# Reading an antibody interface on a glutaredoxin-related protein

The target is a glutaredoxin-related protein from Bacteria candidate phyla, and the binder is an antibody Fv, one heavy-chain and one light-chain variable domain. Structures and binding effects here are all inferred by computation; none has been observed in an experiment, and whether any of these designs really binds is unknown.

Target sequence: MMRVIIYTTPTCRSCGVAKQFLAERGVGFTEYDISKDQKKMVELVSRTGRASVPIIEIDGDFIVGFDKHRLAKKLGLL

Starting design: VH: EVQLLESGGGLVQPGGSLRLSCAASGLFSSLSYLTWVRQAPGKGLEWVSGIFGNVDLTYYADSVKGRFTISRDNSKNTLYLQMNSLRAEDTAVYYCAKAELFGIPRAYWGQGTLVTVSS VL: DIQMTQSPSSLSASVGDRVTITCRSSQGIDLDLAWYQQKPEKAPQSLIYAADRLESGVPSRFSGSGSGTDFTLTISNLQPEDFATYYCQQLFELRFTFGGGTKVEIK

Predicted complex (target, then binder):
């Protein structure tokens, strides 16, 4: 079973659409609000080079931003 | 509202050095991303350098790597840019700007300080 | 680095016109785009953030749209004070990049 984590903040406009995309396709995921977790924010910036949410982690690999095609490909839905 | 004020600009000869300062009206948060952006006369905007508010991660444009050093003093709410080995093409108005990591994609800007590199 | 391609580089327009400026990114930047207005000898002023949100005090004749890679700034009913240079900026990546600017001139 793939481990899917979606990192969000309360101000993220595309996070809802990203969660809906996963849910509609039956993909289980953990939502992690990083807004008060400075250590995770720094880690994600260091790993990805970007300071934007959503960030979607699939089995340790990161997809930054909501990209339907890249996300579907990584999830084996293409 | 965040207020940013740059200072330290002036006239300098090629090969010389200057240090720019940017004072902030509030504390730099641990989530701040602090930057310098410049604009040469009649030209567009060019990002120069950035630094995190609470960790030693720094980034530089290729045009300034090895010559410029970005730094901060959180106890003084001040961002710095040490500019060494200055060239005529470094002549520009230098702005400081602040953004929040994983915040709303928005930056706050100062009013700029002029650096002129000329013999 | 993410390249921002802004077009046109300049345009001439009359008071009352509707003008459209585009900004394209070399990769997806979600909604992480800002627009700035700059008048001669002045600092850039924030106009729009997060692709389509007007900064406080910006007239409603300004609007932003787009997501991903294609973004548009529209000025409806152009006014004399709108003759300026406009820049887009991505804030998706820490190495900020800007469009080349669009100079809007009076015809």
């Amino acid at each position: 079973m793939m481990r899917v984590i979606i990192y969000t903040t309360p101000t993220c406009r595309s996070c809802g659409v990203a969660k809906q995309f996963l849910a509609e396709r039956g993909v289980g995921f953990t939502e992690y609000d990083i807004s008060k977790d400075q250590k995770k924010m720094v880690e994600l910036v260091s790993r990805t080079g970007r300071a934007s949410v959503p960030i979607i982690e699939i089995d340790g690999d990161f997809i930054v931003g909501f990209d339907k095609h890249r996300l579907a490909k990584k999830l084996g839905l293409l | 509202e965040v207020q940013l004020l740059e200072s330290g600009g002036g006239l300098v000869q090629p090969g010389g050095s200057l240090r720019l300062s940017c004072a902030a009206s509030g504390l730099f948060s641990s989530l701040s991303y602090l930057t310098w952006v410049r604009q040469a006369p009649g030209k567009g905007l060019e990002w120069v350098s950035g630094i995190f508010g609470n960790v030693d991660l720094t980034y530089y444009a290729d045009s300034v790597k090895g010559r410029f050093t970005i730094s901060r003093d959180n106890s003084k709410n001040t961002l710095y840019l040490q500019m060494n080995s200055l060239r005529a093409e470094d002549t520009a108005v230098y702005y400081c700007a602040k953004a929040e990591l994983f915040g709303i994609p928005r930056a706050y800007w100062g009013q700029g300080t002029l650096v002129t590199v000329s013999s | 680095d993410i390249q921002m391609t802004q077009s046109p580089s300049s345009l001439s327009a009359s008071v009352g016109d509707r003008v459209t400026i585009t900004c394209r990114s070399s990769q997806g930047i979600d909604l992480d785009l800002a627009w700035y207005q700059q008048k001669p000898e002045k600092a850039p002023q924030s106009l729009i953030y997060a692709a389509d949100r007007l900064e406080s005090g910006v007239p409603s004749r300004f609007s932003g749209s787009g997501s991903g890679t294609d973004f548009t700034l529209t000025i409806s009913n152009l006014q004399p004070e709108d003759f300026a240079t406009y820049y887009c900026q991505q804030l998706f990546e820490l190495r900020f990049t800007f469009g080349g600017g669009t100079k809007v001139e009076i015809k």

Residues are numbered sequentially along each chain, not by an antibody scheme.

## The site and the starting contacts

The antibody covers a patch built from target loops (Thr9 to Arg13, Ile34 to Asp37, Gly49 to Pro54) and a helix presenting Gln38, Met41, Val42 and Val45. In the starting model, heavy-chain Phe102, in the third heavy-chain loop, sits among target Ile34, Met41, Val45, Ala51, Ser52 and Val53. Heavy-chain Ser30, Leu31, Phe52 and Val55 line up along the helix. The light chain handles the more polar side: its Asp52 forms a salt bridge with target Arg13, while its Asp30 and Asp32 hydrogen-bond to target Ser14 and Ser52.

Each trial below changes the parent, meaning the best design so far. A substitution is carried forward only if the new design outranks that parent.

## The first loops of both chains

The first trial combines heavy-chain L31A, in the first heavy-chain loop, with light-chain D32L, in the first light-chain loop. The pair is far inferior to the parent by the score, and the starting design remains the parent. Before the change, heavy-chain Leu31 rests against target Met41 and light-chain Asp32 hydrogen-bonds to target Ser52. Afterwards neither new residue has a reliably modelled position. A likely reason is that alanine offers Met41 little surface and leucine cannot replace the side-chain hydrogen bond, but the trial cannot divide the blame.

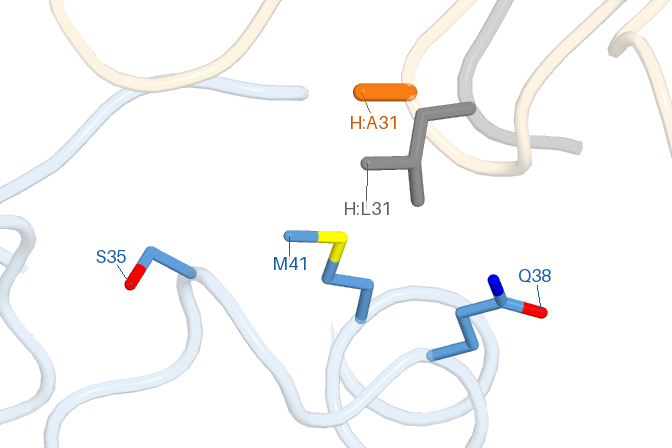
Heavy-chain L31A, with the old side chain in gray, the new one in orange and target Ser35, Gln38 and Met41 in blue. Throughout, dashed lines are the polar contacts of just the one model drawn; the text goes by what most predictions agree on, which may be fewer bonds.

The second trial places a larger, greasy side chain one position earlier: heavy-chain S30I. Predicted binding is about as strong as the parent's, so the substitution is not kept. Serine touches only target Gln38; isoleucine reaches both Ser35 and Gln38. Heavy-chain Leu57 also gains contact with target Val42, while heavy-chain Leu31 loses Met41. These gains and losses may roughly cancel.

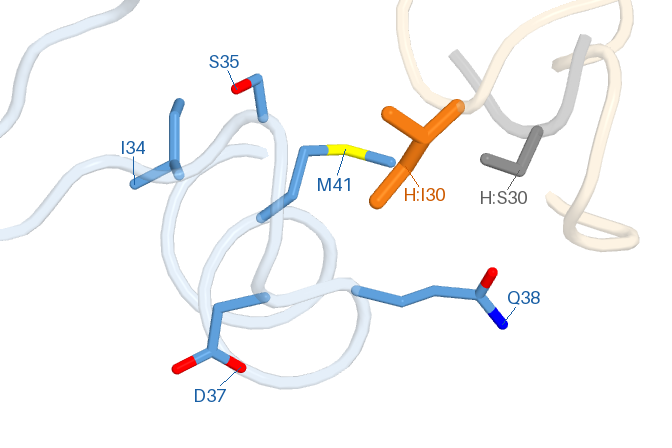
Heavy-chain S30I, shown with target Ile34, Ser35, Asp37, Gln38 and Met41.

## The Phe102 pocket

Trial three makes heavy-chain F102T, at the center of the interface. It comes out behind the parent in the prediction and is set aside. Phenylalanine fills a largely hydrophobic pocket and pairs backbone to backbone with target Ala51. Threonine keeps none of that, and only grazes target Thr9 and Thr11. The whole pose shifts: heavy-chain Leu31, Phe52 and Val55 find new neighbors, but light-chain Asp30 loses its hydrogen bond to target Ser14. Threonine is probably too small and too polar to fill the space.

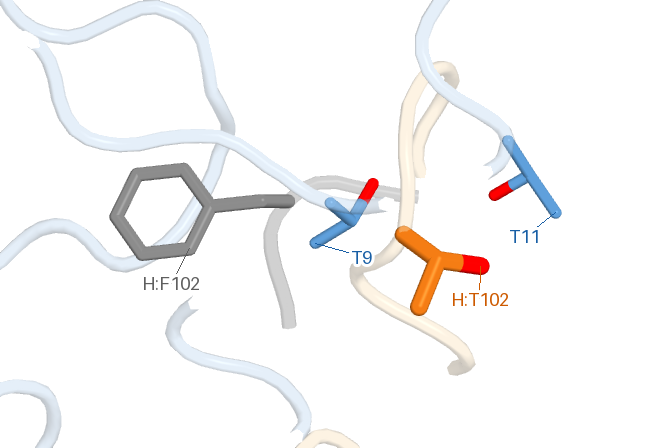
Heavy-chain F102T, shown with target Thr9 and Thr11.

The fourth trial joins three heavy-chain substitutions, F52Y + N54S + F102D. Together they are expected to reduce affinity greatly, and the parent stands. Heavy-chain Phe52 had been in contact with target Val45, Asn54 had only brushed Gln38, and Phe102 had held the central pocket. None of the three replacements settles into a dependable position. A negative charge among target Ile34, Met41 and Val53 is a plausible cause, though the other two changes were never tested apart from it.

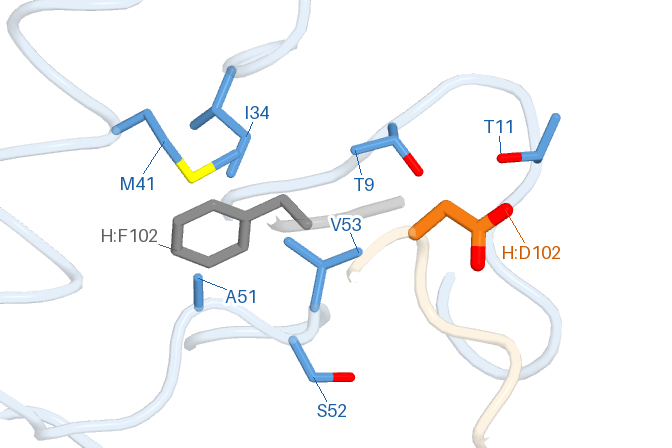
Heavy-chain F102D, shown with target Thr9, Thr11, Ile34, Met41, Ala51, Ser52 and Val53.

## Light-chain position 96 and the heavy-chain helix contacts

Trial five is light-chain F96L, in the third light-chain loop. It is level with the parent by the score, and the parent does not change. Neither phenylalanine nor leucine makes a steady contact with the target, which fits the flat result. Some contacts differ elsewhere: heavy-chain Leu57 meets target Val42 and light-chain Gln27 hydrogen-bonds to target Arg50, while heavy-chain Ser30 and Leu31 lose Gln38 and Met41.

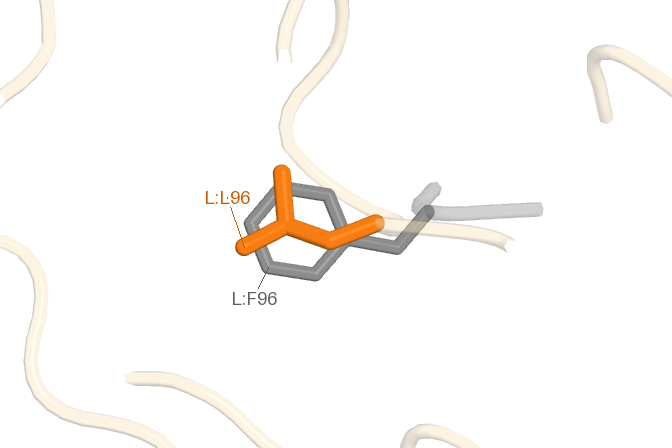
Light-chain F96L, with no target residue close enough to be drawn.

Trial six returns to the first heavy-chain loop with L31V. The substitution is expected neither to help nor to hurt noticeably, and it is not carried forward. Leucine presses against target Met41; the shorter valine only skims it. Both side chains are hydrophobic, and the prediction seems to tolerate the looser contact.

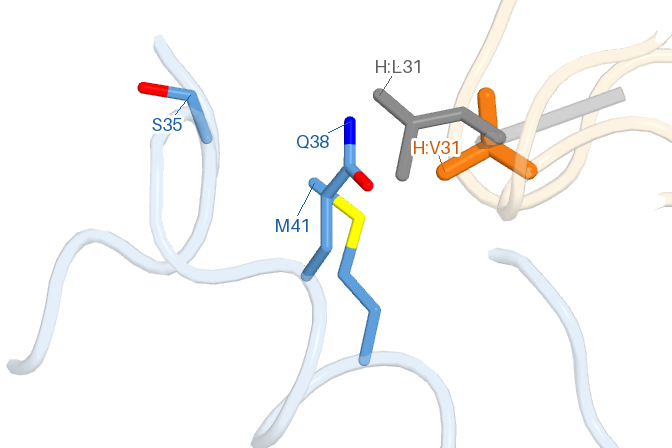
Heavy-chain L31V, shown with target Ser35, Gln38 and Met41.

The seventh trial pairs heavy-chain S30I, seen before on its own, with heavy-chain I104L in the third loop. The double change is superior to the starting design by the score and becomes the new parent. Isoleucine 30 now touches target Ser35, Lys36 and Gln38, where serine met only Gln38. At position 104, isoleucine lies against target Thr11 and leucine against Arg13. Nearby, heavy-chain Phe52 gains Met41, Leu57 gains Val42, and Leu31 trades Met41 for Ser35. Since S30I alone made no clear difference, the gain appears only with I104L present; whether I104L would manage it alone is untested.

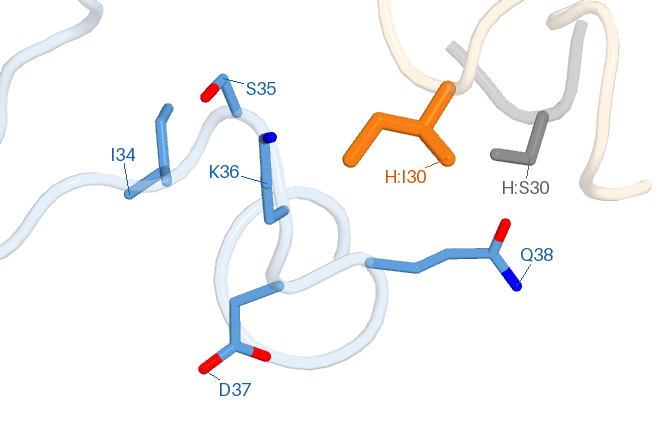
Heavy-chain S30I, shown with target Ile34, Ser35, Lys36, Asp37 and Gln38.

## The second heavy-chain loop

Trial eight is heavy-chain Y59I, at the edge of the second heavy-chain loop. Predicted binding is weaker than the parent's, and tyrosine stays. Tyr59 only brushes target Val45, and isoleucine has no steady contact at all. More changes at a distance: heavy-chain Ile30 and Leu31 both lose target Ser35, and Leu57 loses Val42. Heavy-chain Phe102 gains target Ile55, and light-chain Phe92 and Glu93 gain Gly65 and Arg50. The lost heavy-chain contacts may matter, but the model does not show why isoleucine would cause those losses.

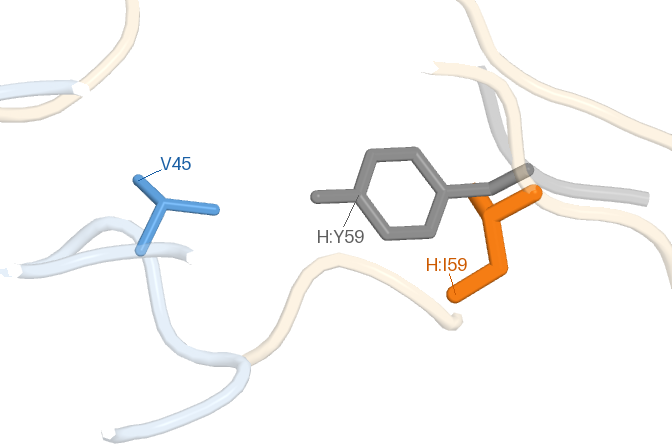
Heavy-chain Y59I, shown with target Val45.

Trial nine combines two heavy-chain substitutions, L57Y + F102E. The result falls far behind the parent in the prediction and is dropped. Leu57 had been touching target Val42. Phe102 had filled its pocket while its backbone bonded to target Thr9 and Ala51. Neither tyrosine nor glutamate is placed with any certainty. Glutamate's charge suits such a hydrophobic pocket poorly, which may explain much of the drop, but the part played by L57Y stays unknown.

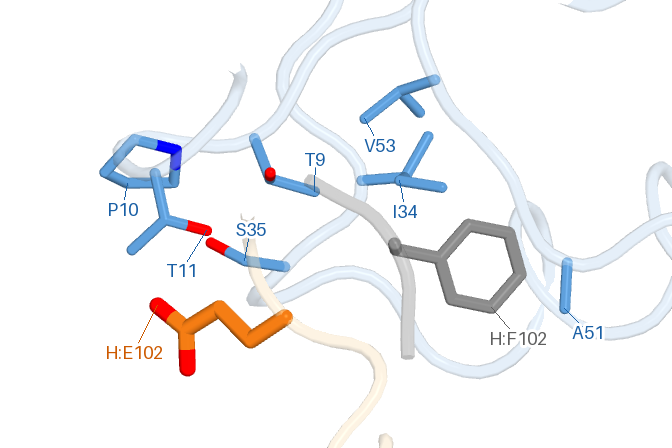
Heavy-chain F102E, shown with target Thr9, Pro10, Thr11, Ile34, Ser35, Ala51 and Val53.

## The third light-chain loop and target Arg50

Trial ten makes three substitutions: heavy-chain F28T with light-chain E93S + F96L. The combination is expected to enhance affinity, and it replaces the parent. Only position 93 touches the target directly. There, glutamate forms a salt bridge with target Arg50, whereas serine merely lies against it. Heavy-chain position 28 and light-chain position 96 have no steady contact before or after, and light-chain Leu94 gains target Gly49. Giving up a salt bridge would not ordinarily suggest a gain, so the contacts leave this result largely unexplained. F96L was neutral by itself in an earlier parent; the other two have not been isolated.

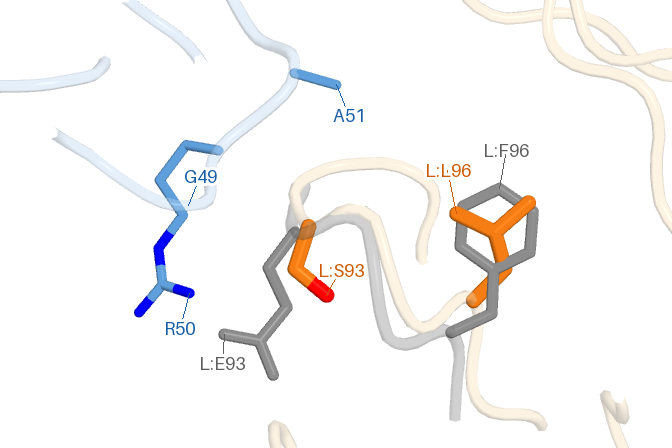
Light-chain E93S and F96L, shown with target Gly49, Arg50 and Ala51.

The eleventh trial is light-chain R95H, in the same loop. It ranks about even with the parent in the prediction, so arginine remains. Neither side chain makes a steady contact with the target, and no other contact changes. This position seems to have little direct say in the interface.

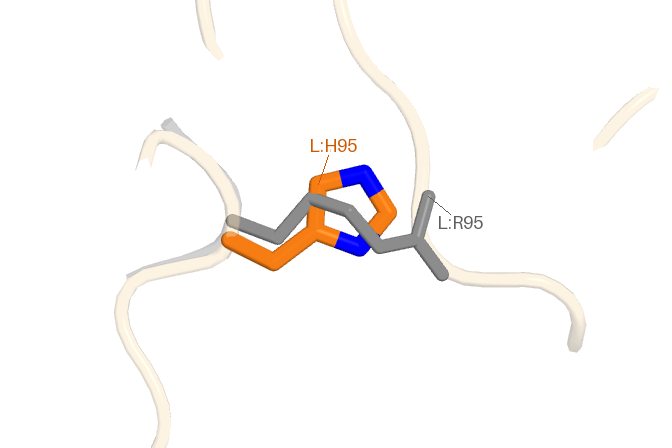
Light-chain R95H, with no target residue close enough to be drawn.

## The pocket and its rim

Trial twelve asks the central pocket to take a close relative of phenylalanine: heavy-chain F102Y. By the score it is far inferior to the parent, which is kept. Tyrosine still touches target Ile34, Ala51, Ser52 and Val53, preserves the backbone pairing with Ala51, and even gains a side-chain hydrogen bond to the backbone of Arg50. It loses Met41, Val45 and the backbone hydrogen bond to Thr9. The added hydroxyl is probably a poor match for a pocket that favors a purely hydrophobic ring.

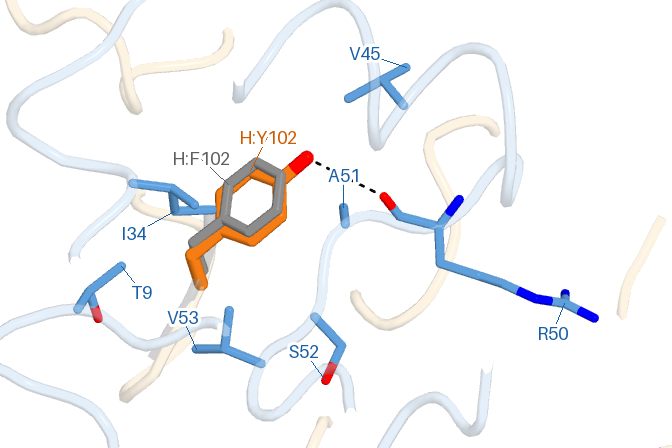
Heavy-chain F102Y, shown with target Thr9, Ile34, Val45, Arg50, Ala51, Ser52 and Val53.

In trial thirteen, three heavy-chain substitutions arrive together: I30S + L31I + L104D. The set is expected to hurt binding, and the parent holds its place. Ile30 had spread over target Ser35, Lys36, Asp37 and Gln38; serine keeps one hydrogen bond to Gln38. Ile31 does reach Gln38 and Met41, where Leu31 had met Ser35. Leu104 had covered Thr11 and Arg13, but aspartate hardly reaches either, and no salt bridge with Arg13 appears. The backbone pairing between heavy-chain Phe102 and target Ala51 also disappears. Lost hydrophobic surface at 30 and 104 is a reasonable suspect, with the shares unresolved.

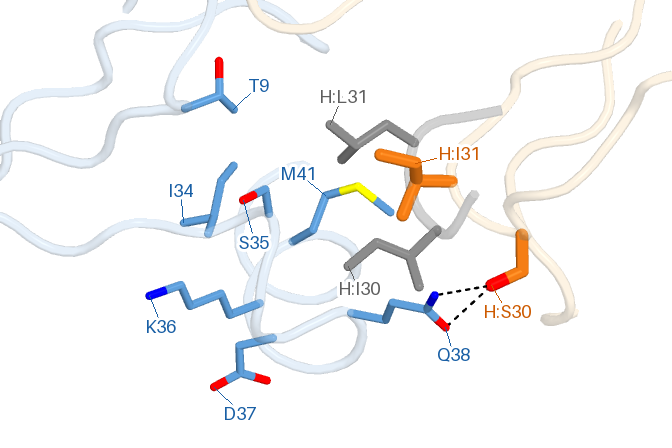
Heavy-chain I30S and L31I, shown with target Thr9, Ile34, Ser35, Lys36, Asp37, Gln38 and Met41.

Trial fourteen is heavy-chain F102L, which keeps the pocket residue hydrophobic but removes its ring. Predicted binding is weaker than the parent's, and phenylalanine stays. Leucine holds on to target Met41, Ala51 and Ser52 and to the backbone pairing with Ala51. It gives up Ile34, Val45, Val53 and the bond to Thr9, and heavy-chain Leu31 and Leu57 lose contacts too. Leucine is probably too small to reach every wall that phenylalanine does.

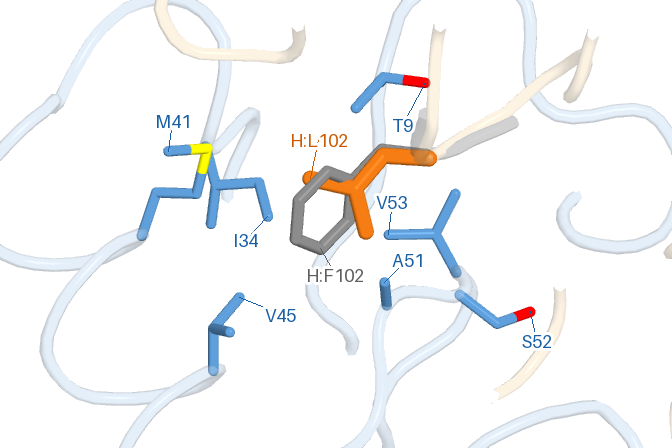
Heavy-chain F102L, shown with target Thr9, Ile34, Met41, Val45, Ala51, Ser52 and Val53.

## Around the edges of the heavy-chain loops

Trial fifteen revisits the second heavy-chain loop with Y59R. It neither gains nor loses appreciably against the parent by the score, and is not adopted. Tyrosine's light touch on target Val45 vanishes, and light-chain Leu94 loses Gly49 and Arg50. Arginine is tolerated here where isoleucine was not, so the loss of the aromatic ring cannot by itself explain the isoleucine result.

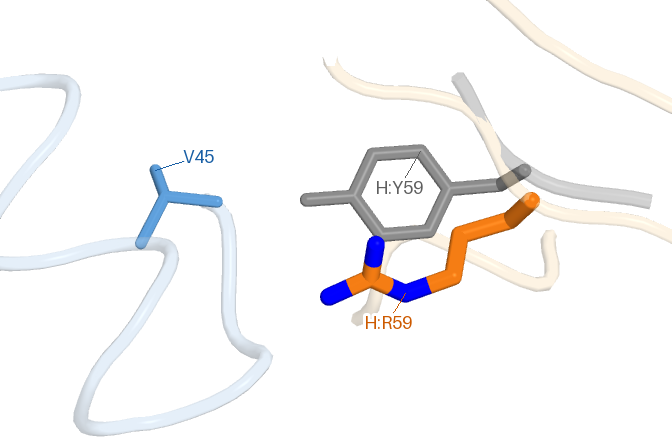
Heavy-chain Y59R, shown with target Val45.

Trial sixteen is heavy-chain P105A, in the third loop beside Leu104. The design comes out ahead of its parent in the prediction and takes over that role. Neither proline nor alanine has a steady contact with the target, and the only listed change is a loss, heavy-chain Leu104 no longer meeting Arg13. The contacts therefore do not explain the improvement.

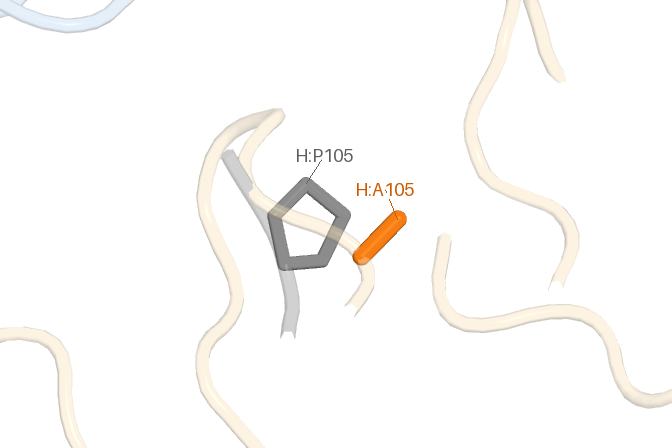
Heavy-chain P105A, with no target residue close enough to be drawn.

Trial seventeen enlarges two heavy-chain side chains, V55I + L101F. Together they are expected to reduce affinity, and the parent is retained. Val55 touches target Gln38 and Val42, but isoleucine keeps only Val42. At position 101, leucine and phenylalanine both sit against Ala51. Heavy-chain Phe102 gains a backbone hydrogen bond to Thr9, while heavy-chain Ile30 loses Ser35 and light-chain Leu94 loses Gly49. The extra bulk seems to buy no new contact of its own, though which substitution does the harm is unclear.

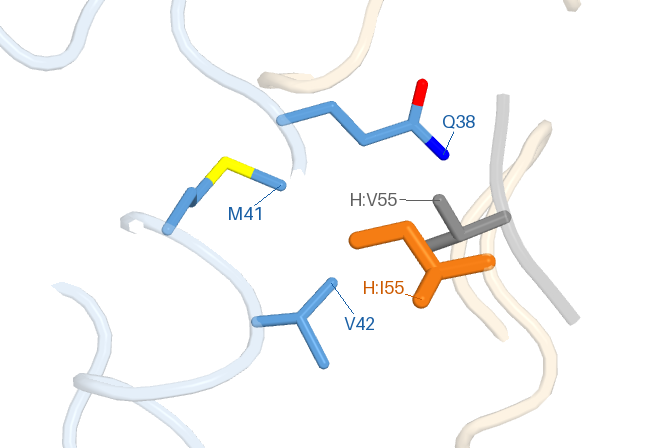
Heavy-chain V55I, shown with target Gln38, Met41 and Val42.

## The best design

The best design overall is the one from trial sixteen. It carries heavy-chain F28T + S30I + I104L + P105A and light-chain E93S + F96L, and its predicted binding is far stronger than that of the starting design.

Final design: VH: EVQLLESGGGLVQPGGSLRLSCAASGLTSILSYLTWVRQAPGKGLEWVSGIFGNVDLTYYADSVKGRFTISRDNSKNTLYLQMNSLRAEDTAVYYCAKAELFGLARAYWGQGTLVTVSS VL: DIQMTQSPSSLSASVGDRVTITCRSSQGIDLDLAWYQQKPEKAPQSLIYAADRLESGVPSRFSGSGSGTDFTLTISNLQPEDFATYYCQQLFSLRLTFGGGTKVEIK

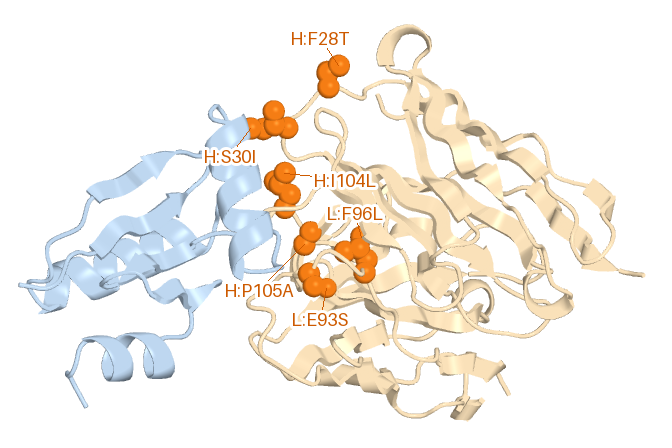
The whole final complex, with the target in pale blue, the binder in pale orange and the side chains that differ from the start as orange spheres.

## What this target wants from a binder

The predictions favor, above all, phenylalanine at heavy-chain position 102. The pocket formed by target Ile34, Met41, Val45, Ala51, Ser52 and Val53 appears to want a full-sized, purely hydrophobic ring. Threonine, leucine and tyrosine each ranked lower when tried alone, and tyrosine fell furthest. Aspartate and glutamate appeared only in combinations, both far worse, so acids there are best avoided.

Around that anchor, the predictions favor hydrophobic side chains facing the target helix and the loop before it. Isoleucine at heavy-chain position 30 covers more of target Ser35 to Gln38 than serine does, though its benefit showed only alongside leucine at 104. Position 31 accepts leucine or valine; alanine there is suspect but was never tested alone. Valine at 55 and leucine at 101 are reasonable to keep, since enlarging both together ranked worse. Position 59 tolerates arginine but not isoleucine.

On the light chain, Asp52 answers the positive charge of target Arg13, and Asp30 and Asp32 supply hydrogen bonds to Ser14 and Ser52. Retaining these polar contacts is sensible, although only Asp32 was varied, and then with a second change. Near target Arg50, serine at light-chain position 93 belongs to a favored combination, so a salt bridge there does not look essential.

Finally, direct contact is not the whole story. Heavy-chain P105A improved the prediction without touching the target, while light-chain positions 95 and 96 accepted single changes with little effect. For residues away from the interface, the contacts alone are a poor guide, and each substitution needs its own test.